The target was a DUF2383 domain-containing protein from Paracoccaceae.

Target sequence: MEPNPLHPTLDADPSPTEALSELHTRLLDTVAGFDKALEKAEPDFARIVRAFLDLHRDHANATGDMLARAGHDPGRDGSVFGTVNRGLVEVRSWFDRIDIEQMDALVQAEKHLLEAFDIAIASIADDQRKAALGAMRDAQIALMDQHCPPS

Starting minibinder sequence: SRRAQMLYTAQNILNFVDLARRKMEKTPPKKLVKIIKRFLELVKLFLQDEEYSKRFDAEAEALEKAPDKDVYAAVAKILDDVESIMEKVKQ

Every structure and binding effect here was a model's best estimate, and none was measured.

The first trial changed binder lysine 31 to valine, and predicted affinity decreased sharply. Lys31 had rested against the target's Phe95 and hydrogen-bonded to the backbone of Trp94 and Phe95. Valine's short, nonpolar side chain cannot make such bonds, but the variant could not be placed reliably on the target, leaving the cause uncertain. The starting sequence remained the working design.

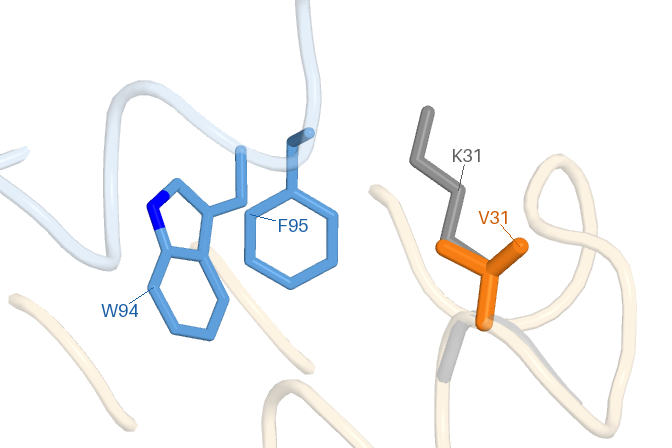
Lysine 31 to valine near target Trp94 and Phe95, with the old side chain gray, the new one orange and target residues blue. Each close-up shows one of several predicted models, with close polar atoms joined by dashes; a bond that most other predictions lack is treated as absent in the text.

Swapping binder phenylalanine 16 to leucine brought a large increase in predicted affinity. Leucine kept the ring's contacts with target Val91, Arg92 and Phe95, giving up Leu88. The binder shifted, bringing its Tyr8 against target Ala109 and His112, while its Lys31 lost the bond to Trp94. The smaller hydrophobic side chain may have let the first helix settle better. Leu16 entered the working design.

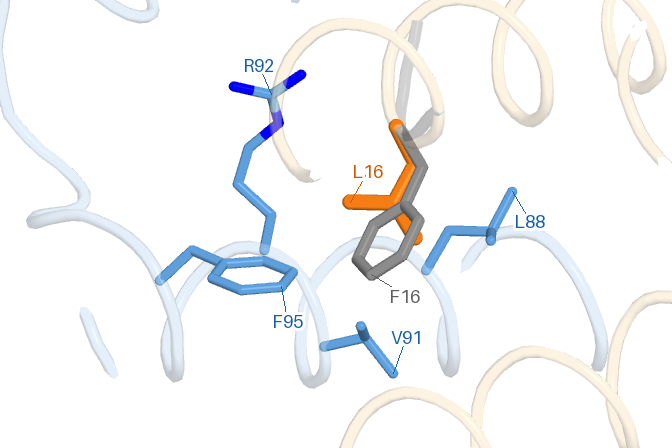
Phenylalanine 16 to leucine, with target Leu88, Val91, Arg92 and Phe95.

With binder leucine 19 changed to tyrosine, predicted affinity decreased steeply. Tyrosine touched target Arg92 and Phe95 as leucine had, and added a hydrogen bond to Asp96. However, the binder moved, and its Tyr8 left target Ala109 and His112, a loss that may have outweighed the new bond. Leu19 stayed.

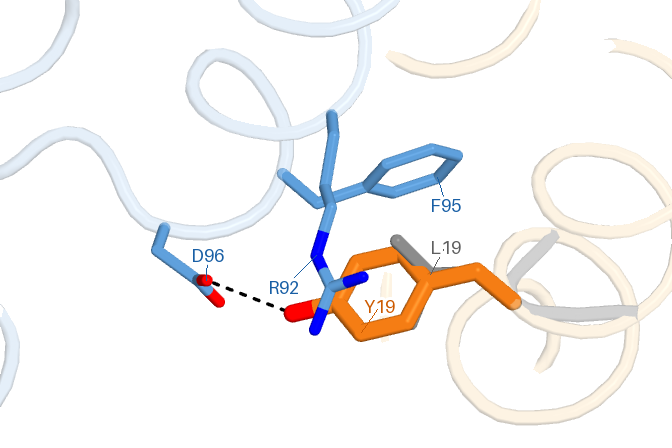
Leucine 19 to tyrosine beside target Arg92, Phe95 and Asp96.

Binder glutamine 5 to asparagine decreased predicted affinity by a wide margin. Both amides lay against target Phe81, so the local contact explained little. The pose shifted, again separating binder Tyr8 from target Ala109 and His112, and a new salt bridge from binder Arg38 to target Glu90 apparently did not compensate. The swap was dropped.

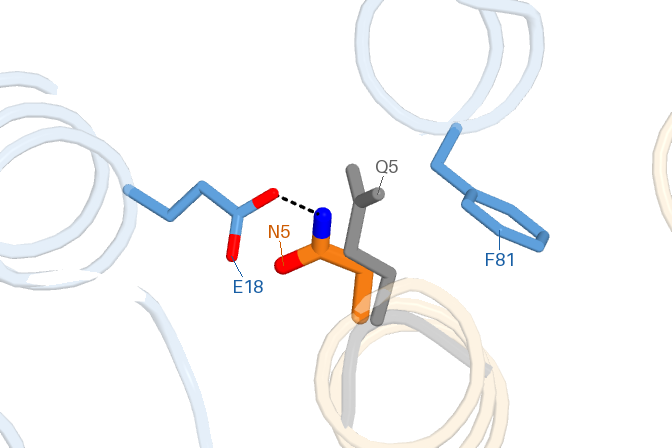
Glutamine 5 to asparagine near target Glu18 and Phe81.

A large decrease in predicted affinity followed the swap of binder leucine 19 to histidine. Histidine preserved the packing on target Arg92 and Phe95 and hydrogen-bonded to Arg92. Yet binder Tyr8 once more slid off target Ala109 and His112, suggesting that this arrangement was easily disturbed. The working design kept leucine.

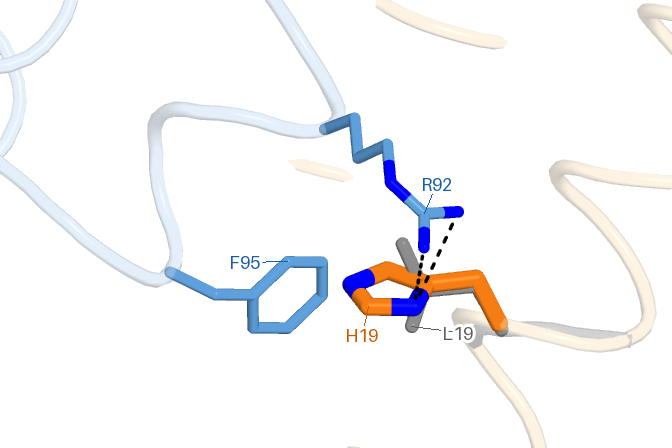
Leucine 19 to histidine, with target Arg92 and Phe95.

Next came binder arginine 2 to tyrosine, which increased predicted affinity. Arginine had touched only target Phe81. Tyrosine held that contact, spread over Pro3, Asn4 and Pro8, and hydrogen-bonded to the Asn4 backbone. Aromatic rings pack well against prolines, which plausibly helped engage the target's N-terminal loop. Tyr2 was carried forward.

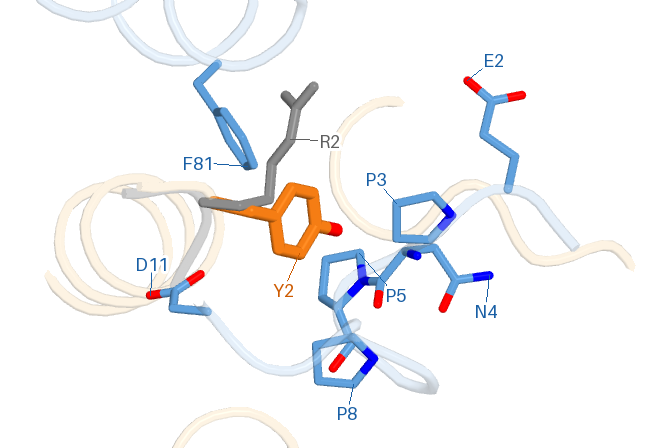
Arginine 2 to tyrosine among target Pro3, Asn4, Pro8 and Phe81.

Binder leucine 19 to histidine was tried again, now alongside Tyr2, and predicted affinity decreased greatly. Histidine retained leucine's contacts with target Arg92, Phe95 and Asp96, adding hydrogen bonds to both charged residues. But binder Arg22 came close to the likewise positive target Arg92, and binder Tyr2 lost its contact with target Pro3 and its bond to Asn4. These costs may together have exceeded the gains, and the swap was discarded.

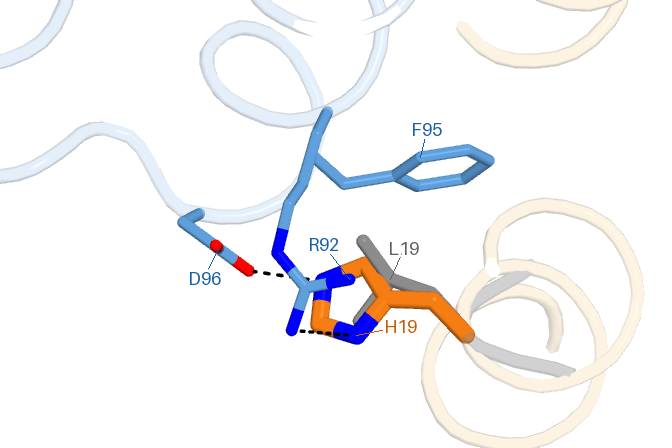
Leucine 19 to histidine next to target Arg92, Phe95 and Asp96.

When binder glutamine 5 to asparagine was repeated on this working design, predicted affinity increased. Gln5 by now hydrogen-bonded to target Glu22 as well as touching Phe81. The shorter amide kept both interactions and added a bond to His112. Tyr2 was the only sequence difference from the earlier attempt, so it probably positioned the helix to suit asparagine. Asn5 joined the working design.

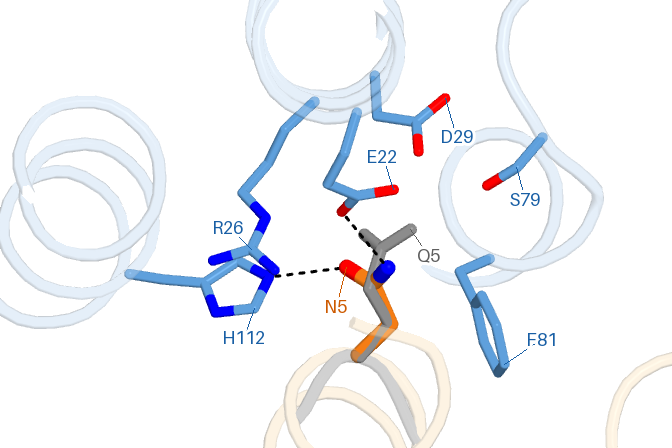
Glutamine 5 to asparagine, with target Glu22, Phe81 and His112.

Changing binder isoleucine 36 to arginine left predicted affinity about level. Neither side chain made lasting contact with the target, which likely explained the tolerance for a charge. Binder Lys31 regained its bond to target Trp94 without evident benefit. Ile36 was retained.

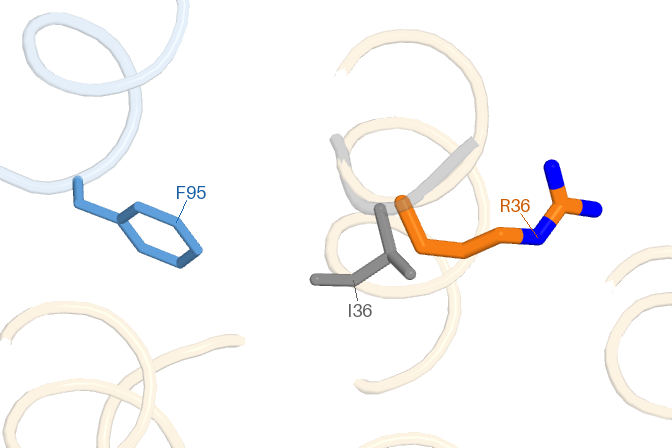
Isoleucine 36 to arginine, shown with target Phe95.

Predicted affinity hardly moved with binder valine 89 to methionine. Valine had touched target Pro5, whereas the longer, flexible methionine found no consistent partner. Binder Tyr2 also lost its hold on target Pro3 and the Asn4 backbone, so those contacts alone did not seem decisive. Val89 stayed.

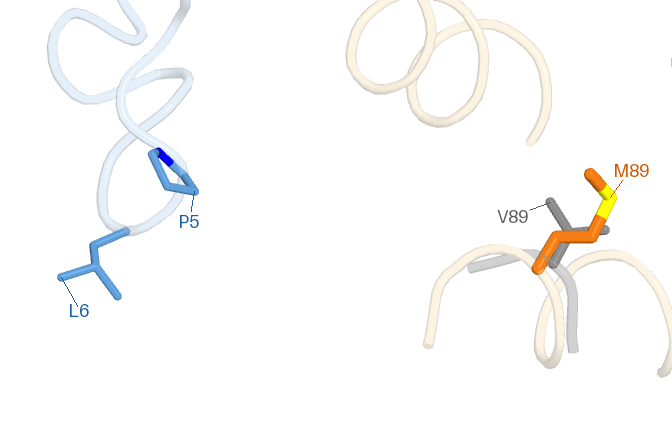
Valine 89 to methionine near target Pro5 and Leu6.

Binder asparagine 12 to isoleucine made little difference to predicted affinity. A hydrogen bond to target Asn85 gave way to hydrophobic contact with Leu88, while binder Thr9 lost its packing on target Phe81 and Val84. Gains and losses may have cancelled, and the swap was not kept.

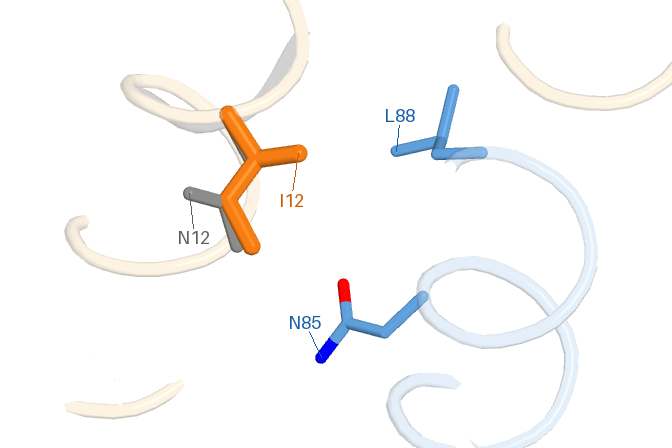
Asparagine 12 to isoleucine beside target Asn85 and Leu88.

A second trial of binder leucine 19 to tyrosine left predicted affinity essentially unchanged. Tyrosine still lay on target Arg92 and Phe95, trading contact with Asp96 for a hydrogen bond to Arg92. This time binder Tyr8 did not lose target Ala109 and His112, perhaps because Tyr2 and Asn5 steadied the helix. Leu19 remained.

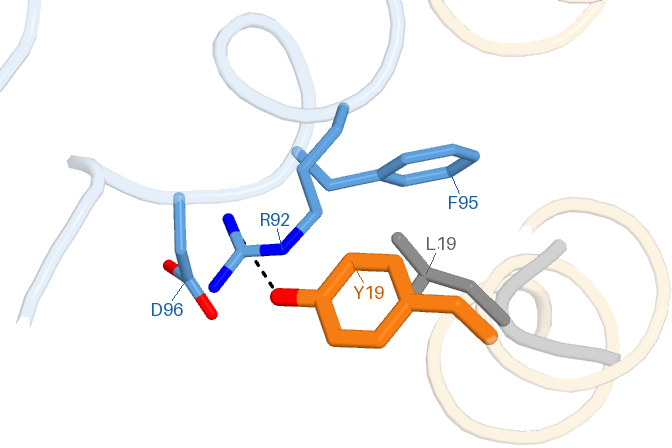
Leucine 19 to tyrosine, with target Arg92, Phe95 and Asp96.

After binder arginine 3 to tyrosine, predicted affinity was much the same. Arginine had only grazed target Asp11. Tyrosine lay against Pro8 and bonded to Asp11 through its backbone. The contacts did not explain the lack of gain, and Arg3 was kept.

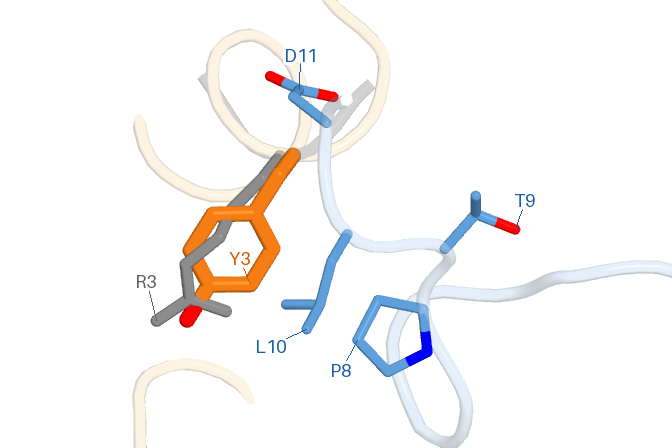
Arginine 3 to tyrosine near target Pro8 and Asp11.

Binder alanine 20 to leucine had no clear effect on predicted affinity. Both touched target Phe95, but binder Leu32 lost its contact with that ring, so the added bulk may simply have replaced existing packing. Ala20 stayed.

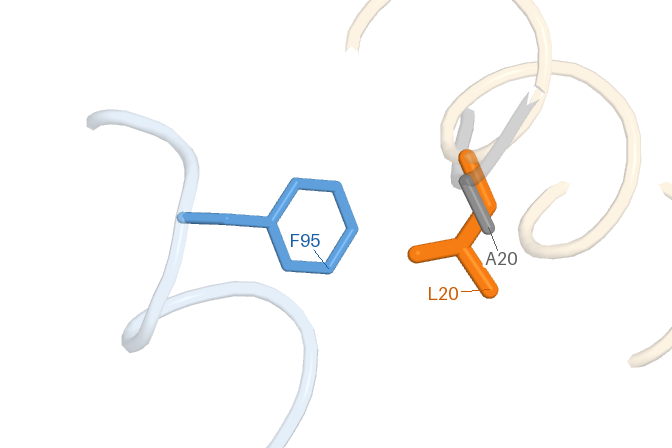
Alanine 20 to leucine against target Phe95.

For binder leucine 47 to isoleucine, predicted affinity held steady. Each isomer rested on target Leu6, suggesting that this hydrophobic contact accepted either branching pattern. The working design was left as it was.

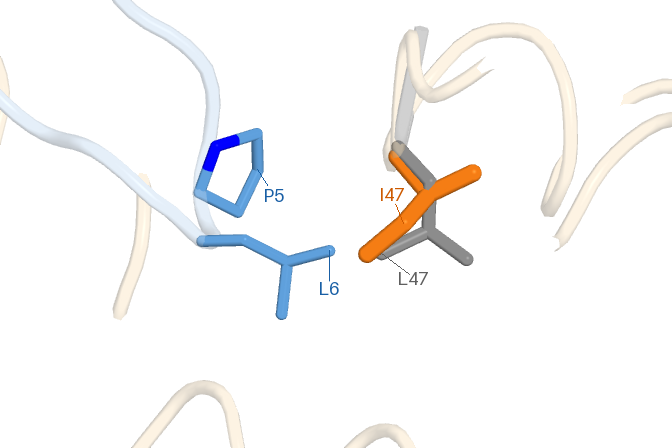
Leucine 47 to isoleucine, with target Pro5 and Leu6.

The best design carried phenylalanine 16 to leucine, arginine 2 to tyrosine and glutamine 5 to asparagine. Its interface was modelled with confidence, and its predicted affinity had increased greatly over the start.

Final sequence: SYRANMLYTAQNILNLVDLARRKMEKTPPKKLVKIIKRFLELVKLFLQDEEYSKRFDAEAEALEKAPDKDVYAAVAKILDDVESIMEKVKQ

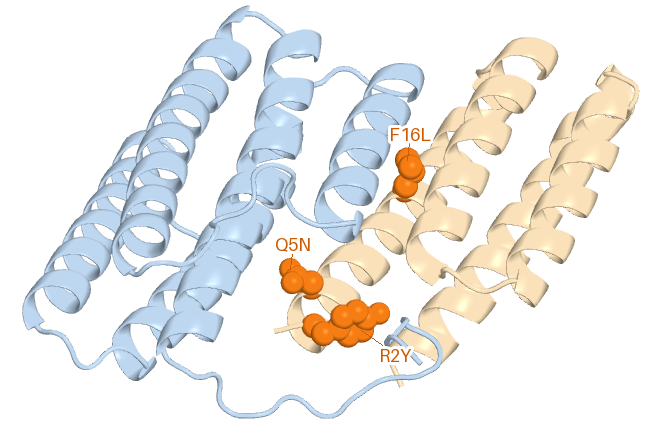
The final complex, with the target pale blue, the binder pale orange and the changed side chains as orange spheres.

Overall, the predictions favored hydrophobic cover along the target's Phe81, Val84, Leu88, Val91, Trp94 and Phe95, supplied largely by binder Met6, Leu16, Leu19, Leu32, Ile35, Phe39, Leu42 and Phe46. Binder position 16 preferred leucine to phenylalanine. Position 2 favored tyrosine against the target's proline-rich loop and, with that in place, position 5 favored a short amide bridging target Glu22 and His112. Binder Tyr8 on target Ala109 and His112 accompanied the better poses, while binder Thr9 and Asn12 bonded to target Asn85, and binder Lys23 paired with target Asp96.

The predictions argued against valine at binder position 31 in the starting design, and against polar rings at 19, where histidine was costly both times and tyrosine at best neutral. Extra hydrogen bonds were not enough when the rest of the binder slipped out of place.